# A Minibinder on SecB, Trial by Trial

## The surface the binder covers

The target is the preprotein translocase subunit SecB from Halanaerobium. The binder, a 67-residue minibinder, covers an exposed strand, part of a nearby helix and a loop late in the chain. Structures and binding outcomes alike are computed here; none is measured.

Target sequence: METINFKDSIIELKNVEYKNIGISQDIIDDIEKDKEFSIEMKTEDNYKIQELNENHVTLEYKRKKYFIPESFYEIEIIVTINYNLECEDPDLDEVKEDIDKNKKQLLLPASTQASLLIAQLTNVDTNKIPDFDPPFYKG

Starting design: NIYFRIRGFSVLIIPRPKNYLILIAYRAKDDPRITRINLFALDKSASEEEIMREIEKRIERIEKEQQ

The two are predicted to dock like this:
């Protein structure tokens, strides 16, 4: 069976949402009373196949970054990646399986752009919490 | 703001009018999608030496908790 090749990626930024939340007075009060507090920063990556035919694949990538408890900021980024398929008469079910198997590699251009954008968005505010994670797809 | 890394932890010190707000960030051992952040405050009178000592104490505690 022929190897399916994904070629010539084209990336489009579809949506950016940034919500400034800040830090609640309750958390500040707890820190001053109990001398420490814990927050989790989470990154959620999701993708879906938006379009698939014999010559073309469009992947929609979404990254959401947020904190528990709700703090600082919440960010959602949506990016599409378009690939040309180089395979004669491909079995589309096999293409879907190949995409899922290789999603980390195939989504890397989108997740890299999302990470750069998050770094820029969070660099503007004096209450910035840096992104401590590498830019890989985390799904 | 002051940012540095020590023993795989990322530390951010934010000076505020009344205190220093200090964040110690590390990747959760059980889930790589989670970064845990320990926040605490030190009085503005704290010396650099006292700040580092408190940071190191908390890192040691976190290292033990993750073992």
């Amino acid at each position: 069976m022929e190897t399916i090749n994904f070629k010539d990626s084209i990336i489009e930024l579809k949506n950016v949402e940034y919500k400034n939340i800040g830090i609640s007075q309750d958390i500040i009060d707890d820190i001053e009373k109990d001398k420490e507090f814990s927050i989790e920063m989470k990154t959620e990556d999701n993708y879906k196949i938006q379009e698939l035919n014999e010559n073309h694949v469009t992947l929609e990538y979404k990254r959401k970054k947020y904190f528990i408890p709700e703090s600082f900021y919440e960010i959602e980024i949506i990016v599409t990646i378009n690939y040309n398929l180089e395979c004669e008469d491909p079995d589309l079910d096999e293409v879907k399986e190949d995409i899922d198997k290789n999603k980390k590699q195939l989504l890397l251009p989108a997740s890299t752009q999302a990470s750069l954008l998050i770094a820029q968005l969070t660099n503007v505010d004096t209450n910035k919490i840096p992104d401590f994670d590498p830019p890989f797809y985390k799904g | 703001n002051i940012y540095f890394r020590i023993r795989g932890f990322s530390v951010l010190i934010i000076p505020r009018p009344k205190n220093y707000l200090i964040l110690i960030a590390y990747r959760a051992k059980d889930d790589p999608r989670i970064t845990r952040i320990n926040l605490f405050a030190l009085d503005k009178s704290a010396s650099e030496e006292e700040i580092m000592r408190e940071i190191e104490k908390r890192i040691e505690r976190i290292e033990k908790e993750q073992q």

The exposed target strand runs from Phe37 to Thr43, and binder strand 4 pairs with it through backbone hydrogen bonds. Hydrophobic target residues lie around it: Ile31 on the helix, Phe67 on another strand, and Ile129, Pro130 and Phe132 in the late loop. Charged residues, including Glu36, Glu40, Lys42, Asp133 and Lys138, are interspersed. The starting design is the first running best.

## Strand 3, strand 4 and the loop between them

Trial 1. What follows from L23F on strand 3, F40L on strand 4 and R61W on the helix, made together in the starting design?

Prediction: The triple mutant is far inferior by the score, so the starting design stays. Leu23 had packed on target Ile129, while Phe40 and Arg61 both met target Glu36, Arg61 through a salt bridge. The variant has no reliable modelled pose, so its contacts cannot explain the drop or single out a mutation.

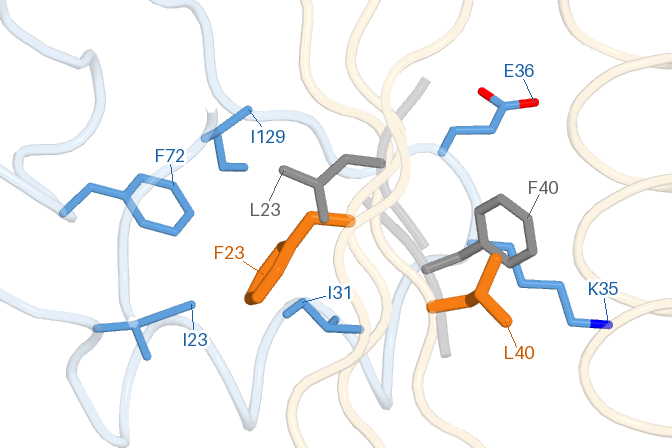
L23F and F40L near target Ile31, Glu36, Phe72 and Ile129, with the old side chains gray, the new ones orange and the target's residues blue. These views use one predicted model apiece and draw its polar contacts as dashes; the text counts only contacts that most of the models share.

Trial 2. How does the starting design respond to L23K on strand 3 with R33H and I34E in the loop?

Prediction: It is predicted to bind worse, and the running best is unchanged. Lys23 packs on target Phe72 instead of Ile129. His33 keeps a backbone hydrogen bond to target Thr43 and packs on Thr43, Phe136 and Lys138. Glu34 forms a salt bridge with target Lys42 but sits near Glu40, and that like charge may be part of the cost. The trial doesn't separate the three.

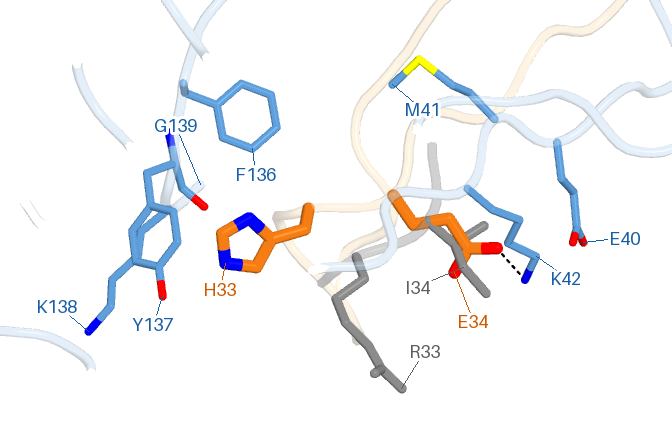
R33H and I34E near target Glu40, Lys42, Phe136 and Lys138.

## Strand 4 facing the helix, and the outer strands

Trial 3. What does A41F, a single mutation on strand 4, do?

Prediction: Predicted affinity increases, and A41F is carried forward. Ala41 only grazed target Ile31 and Lys35; Phe41 packs on Ile28, Ile31 and Glu32. The larger hydrophobic side chain probably suits the two isoleucines. Elsewhere, the side chain of binder Asn1 gains a hydrogen bond to the Thr126 backbone, and binder Arg27 a salt bridge with Asp133.

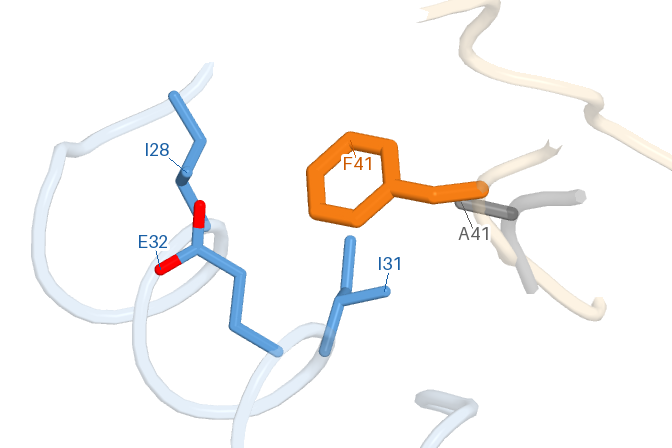
A41F beside target Ile28, Ile31 and Glu32.

Trial 4. Do Y3V on strand 1, L12N on strand 2 and I34N in the loop shift the running best?

Prediction: The score stays about level, and the mutations are not kept. Val3 loses Tyr3's packing on target Pro130 and Phe132, Asn12 touches Lys128 only lightly, and Asn34 has just slight contact with Met41, Lys42 and Thr43. Hydrogen bonds from binder Asn1 to Thr126 and from Arg33 to Thr43 also vanish. The contacts don't explain why so many losses cost so little.

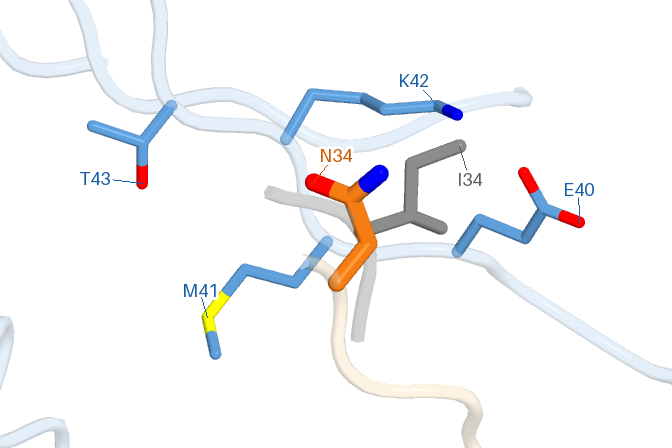
I34N near target Glu40, Met41, Lys42 and Thr43.

Trial 5. What if T35F is made alone on strand 4?

Prediction: Predicted affinity barely moves, and Thr35 remains in the running best. Phe35 keeps the backbone pairing with target Met41 and the packing on it, and adds Phe132 and Asp133. Meanwhile binder Arg33 loses its backbone hydrogen bond with Thr43. The added packing and the lost bond may roughly cancel.

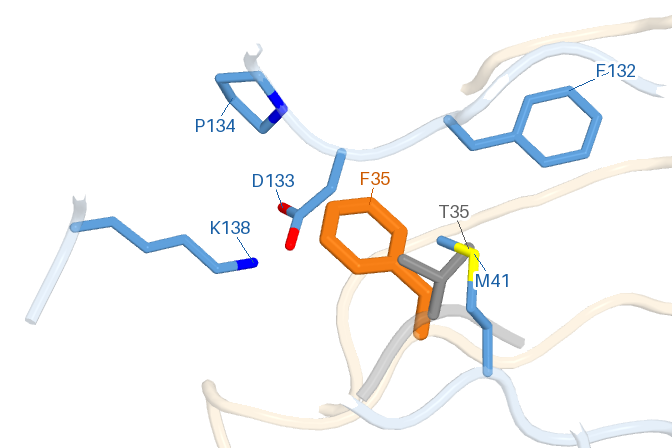
T35F near target Met41, Phe132 and Asp133.

## The paired strand and its flanks

Trial 6. How do Y3M on strand 1 and I37W and L39R on strand 4 fare as a set?

Prediction: The set is predicted to bind far worse and is dropped. In the running best, Ile37 and Leu39 pair with the backbones of target Ile39 and Phe37; Ile37 packs on Ile39, Phe67 and Ile129, and Leu39 on Ile31 and Ile39. No trustworthy pose exists for the variant. A charged arginine among hydrophobic target residues is a plausible contributor, but the mutations came together.

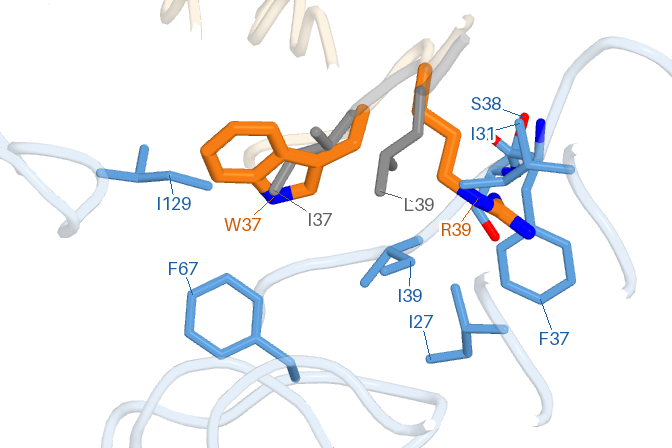
I37W and L39R laid onto the earlier design's pose, near target Ile31, Phe37, Ile39, Phe67 and Ile129.

Trial 7. And N1G at the N-terminus, I34T in the loop and I37V on strand 4?

Prediction: There is no real change by the score, so the running best stands. Gly1 bonds to target Thr126 backbone to backbone. Thr34 still packs on Glu40 and Lys42 and adds a hydrogen bond to Lys42. Val37 keeps its pairing with Ile39 and its packing on Ile39 and Ile129, but loses Phe67. Valine is still hydrophobic, which may be why the smaller side chain is tolerated.

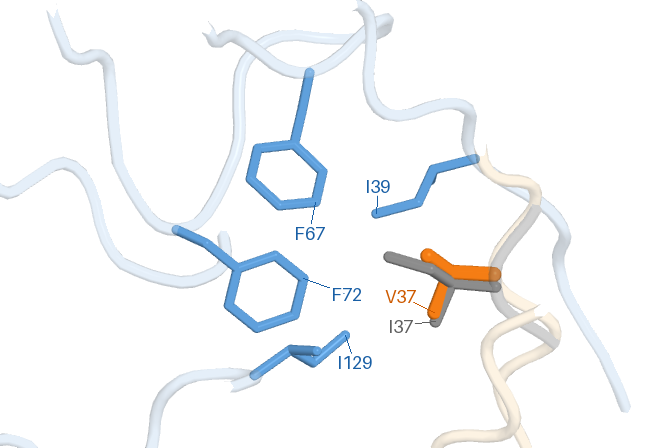
I37V near target Ile39, Phe67, Phe72 and Ile129.

Trial 8. Where do L21F on strand 3, I34V in the loop and F41N on strand 4 lead?

Prediction: The result is inferior by the score, and none is adopted. Phe21 packs on target Ile28 and Ile31, which Leu21 did not, and Val34 keeps its contacts with Glu40 and Lys42. Asn41, however, packs only on Ile31, losing Ile28 and Glu32. A polar side chain beside isoleucines is a likely cost, though F41N was not tested alone.

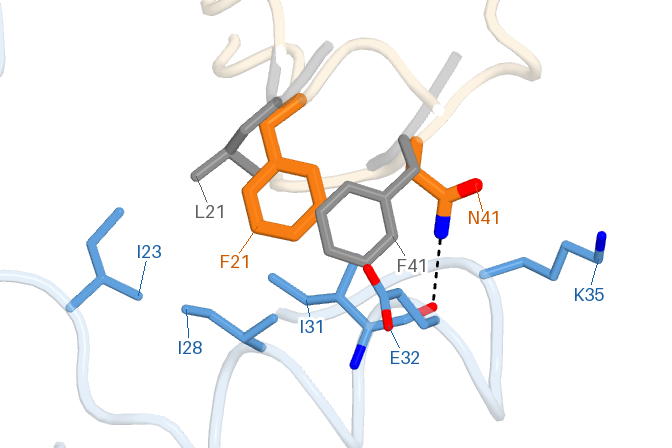
L21F and F41N near target Ile28, Ile31 and Glu32.

## Position 33 and the late loop

Trial 9. What is the effect of Y3F on strand 1, L23K on strand 3 and R33K in the loop?

Prediction: Predicted affinity decreases, and the running best is retained. Phe3 only brushes target Ile129. Lys23 still packs on Phe72 and Ile129, and its side chain bonds to the Asn127 backbone. Lys33 loses the backbone bond with Thr43, but Trials 4 and 5 lost that bond without a clear penalty. Lysine's charge beside Phe72 and Ile129 may matter more, though this remains unisolated.

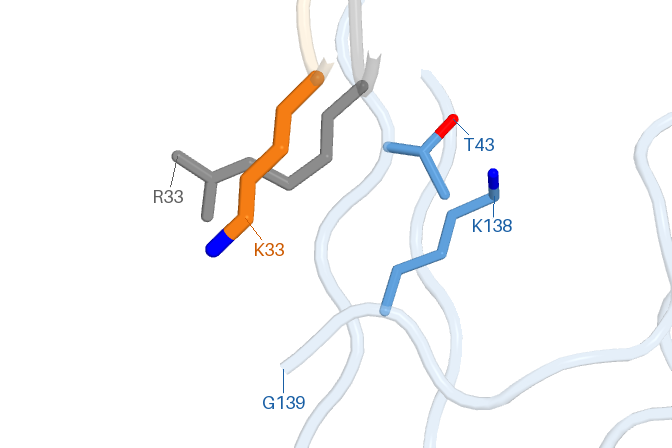
R33K near target Thr43, Lys138 and Gly139.

Trial 10. Can R33W and I34T in the loop, with N38K on strand 4, alter the outcome?

Prediction: This design is superior by the score and becomes the running best, with all its mutations. Trp33 gives up the backbone bond with target Thr43 but packs on Thr43, Arg63, Asp133, Pro134, Phe136 and Lys138. Thr34 packs on Glu40, no longer on Lys42. Lys38 forms a salt bridge with Glu36 and a hydrogen bond to Ser38, and binder Arg27 gains a salt bridge with Asp131. Tryptophan's large aromatic surface may help, but the credit stays shared.

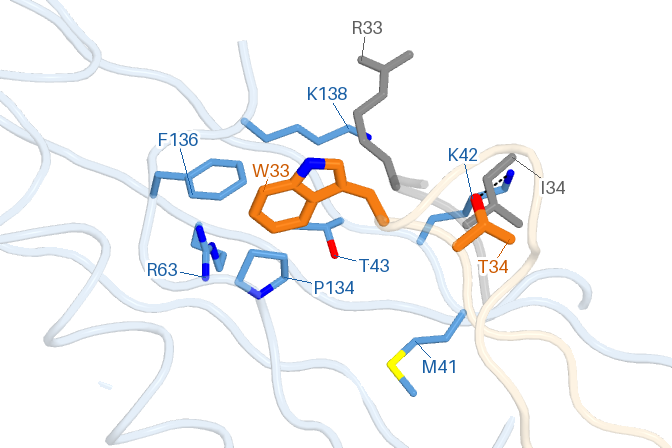
R33W and I34T near target Lys42, Thr43, Arg63, Pro134, Phe136 and Lys138.

## Strand 1, strand 4 and the N-terminus

Trial 11. What do Y3W on strand 1, F41M on strand 4 and R58V on the helix do together?

Prediction: They leave the score about where it was, and are not carried forward. Trp3 packs on target Pro130 as Tyr3 did, and Met41 retains Ile28, Ile31 and Glu32. Val58 loses arginine's salt bridge with Glu36. Methionine is also large and hydrophobic, which may be why it can stand in for phenylalanine.

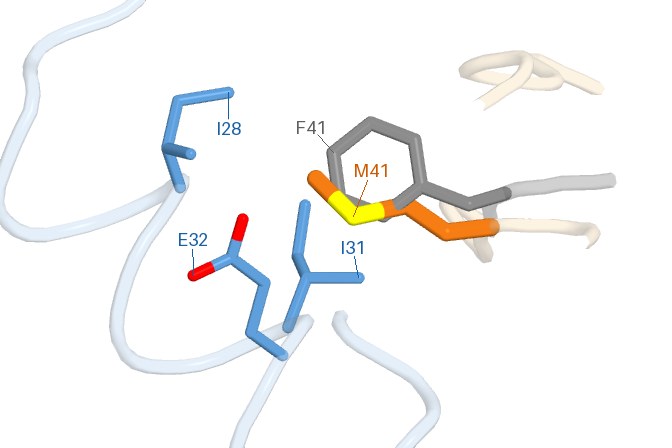
F41M near target Ile28, Ile31 and Glu32.

Trial 12. How about N1Q at the N-terminus, L23Y on strand 3 and L39E on strand 4?

Prediction: Predicted affinity decreases sharply, and the running best holds. Glu39 still packs on target Ile31 and Phe37, but loses Ile39 and the backbone pairing with Phe37. Tyr23 trades Ile129 for Ile23, and Gln1 packs on Asn127 alone. Putting a negative charge among hydrophobic residues at position 39 is a likely cost, not an isolated one.

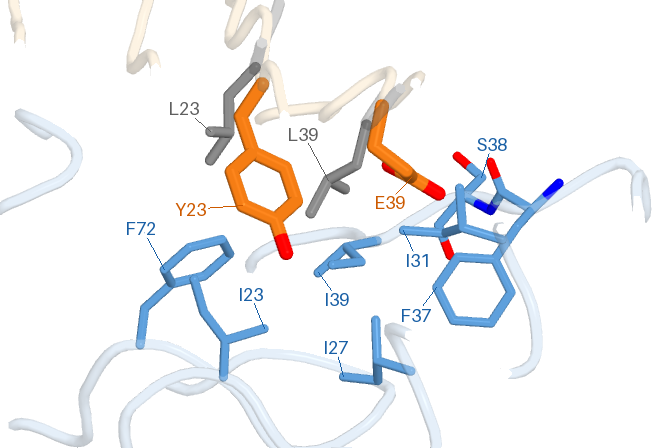
L23Y and L39E near target Ile23, Ile31, Phe37, Ile39 and Phe72.

Trial 13. Does the side chain at position 1 matter when N1G is made alone?

Prediction: Hardly, by the score; the running best keeps Asn1. That residue packs on target Thr126 and bonds to Asn127. Gly1 makes backbone hydrogen bonds to both Thr126 and Asn127, which may make up for the missing side chain.

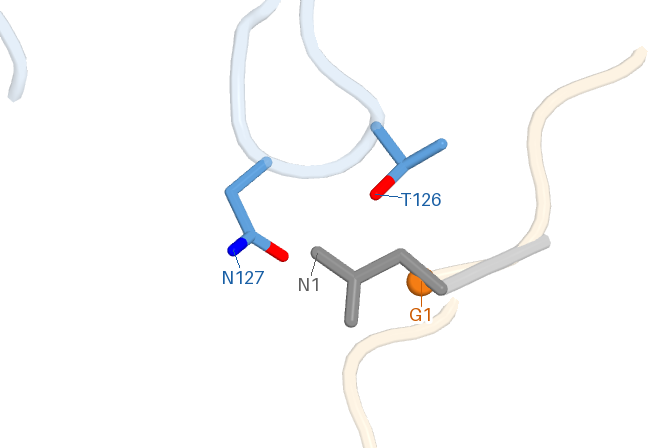
N1G near target Thr126 and Asn127.

## Position 39 and its surroundings

Trial 14. What becomes of the running best under L39G alone?

Prediction: It is predicted to bind worse, so Leu39 stays. Gly39 keeps the backbone pairing with target Phe37 but loses all packing on Ile31, Phe37 and Ile39. With only one mutation made, the missing hydrophobic side chain is the likely cause, directly or through knock-on losses such as the salt bridge between binder Lys38 and Glu36.

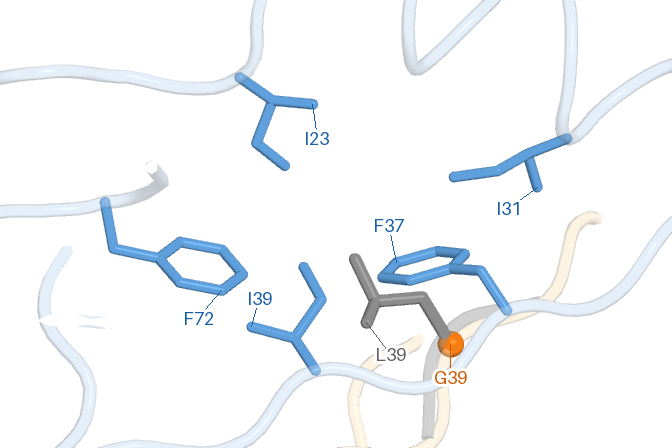
L39G near target Ile31, Phe37 and Ile39.

Trial 15. What if L39M and R36K on strand 4 are joined by R61A on the helix?

Prediction: The design is neither clearly superior nor inferior by the score, and the running best stands. Met39 keeps the pairing with target Phe37 and Leu39's packing, and adds Ile23 and Phe72. Lys36 loses the salt bridge with Glu40, and Ala61 the one with Glu36. The extra hydrophobic contact may offset the lost charge pairs.

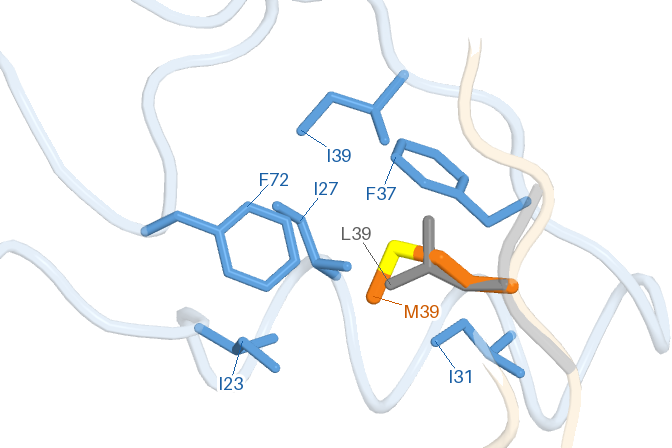
L39M near target Ile23, Ile31, Phe37, Ile39 and Phe72.

Trial 16. How much does Y3F, made alone on strand 1, change?

Prediction: Very little by the score, and Tyr3 is kept. Phe3 packs on target Pro130, as before, and on Thr126, while binder Leu23 loses Ile129. The mutation removes a hydroxyl but preserves the aromatic ring, which may be what counts here.

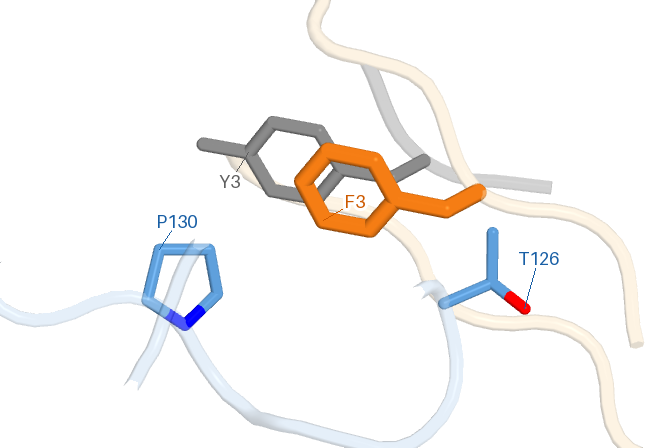
Y3F near target Thr126 and Pro130.

## The N-terminus, a nearby loop and strand 3

Trial 17. What comes of N1G at the N-terminus, G8D in a loop and L23I on strand 3?

Prediction: The trio is predicted to bind better and is carried forward as the running best. Gly1 makes backbone hydrogen bonds to target Thr126 and Asn127, Asp8 touches nothing on the target, and Ile23 packs on Phe72 and Ile129 just as Leu23 did. Since N1G alone changed little in Trial 13, it probably isn't the whole story. The contacts don't settle what is.

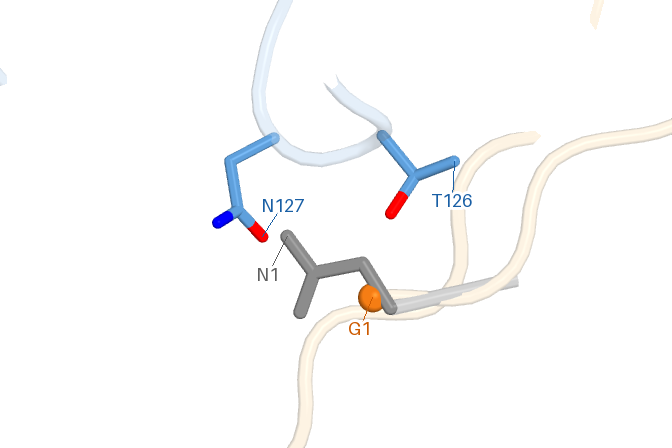
N1G near target Thr126 and Asn127.

## The finished interface

The overall best is the Trial 17 design, predicted to bind far better than the start. It carries A41F, R33W, I34T, N38K, N1G, G8D and L23I.

Final design: GIYFRIRDFSVLIIPRPKNYLIIIAYRAKDDPWTTRIKLFFLDKSASEEEIMREIEKRIERIEKEQQ

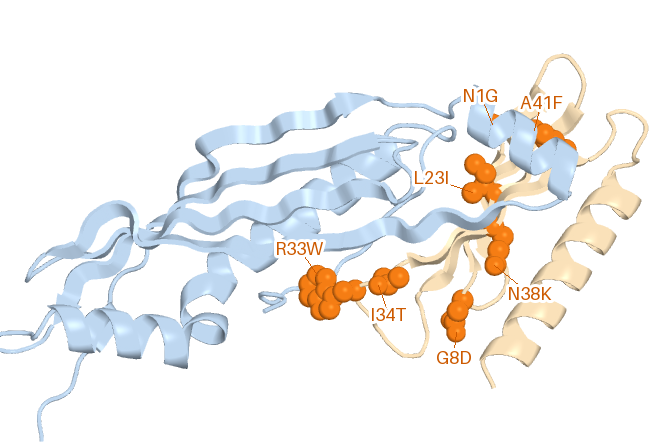
The whole final complex, with the target pale blue, the binder pale orange and the side chains that differ from the start shown as orange spheres.

## What this target wants from a binder

The predictions favor a strand that pairs with target residues 37 to 43 and carries hydrophobic side chains. Position 39 has the clearest evidence: leucine serves well, methionine is tolerated in a combination, and glycine alone is worse. Arginine and glutamate appear there only in far worse combinations, so charge is best avoided. Position 41 favors phenylalanine over alanine; methionine seems acceptable, asparagine doubtful. At 37, isoleucine or valine fits, while tryptophan is suspect.

At position 23, leucine or isoleucine suits target Phe72 and Ile129. Lysine, phenylalanine and tyrosine there all belong to losing combinations, so the warning is only provisional. Tryptophan at 33 and lysine at 38, near Glu36, are promising but were never separated. Glutamate at 34, close to Glu40, is a risk.

Other positions look forgiving. An aromatic residue at 3 works, though valine also passed in a combination, and position 1 seems able to rely on its backbone. Salt bridges from 36, 58 and 61 were lost in combinations without a clear penalty, so the predictions favor securing the hydrophobic contacts first.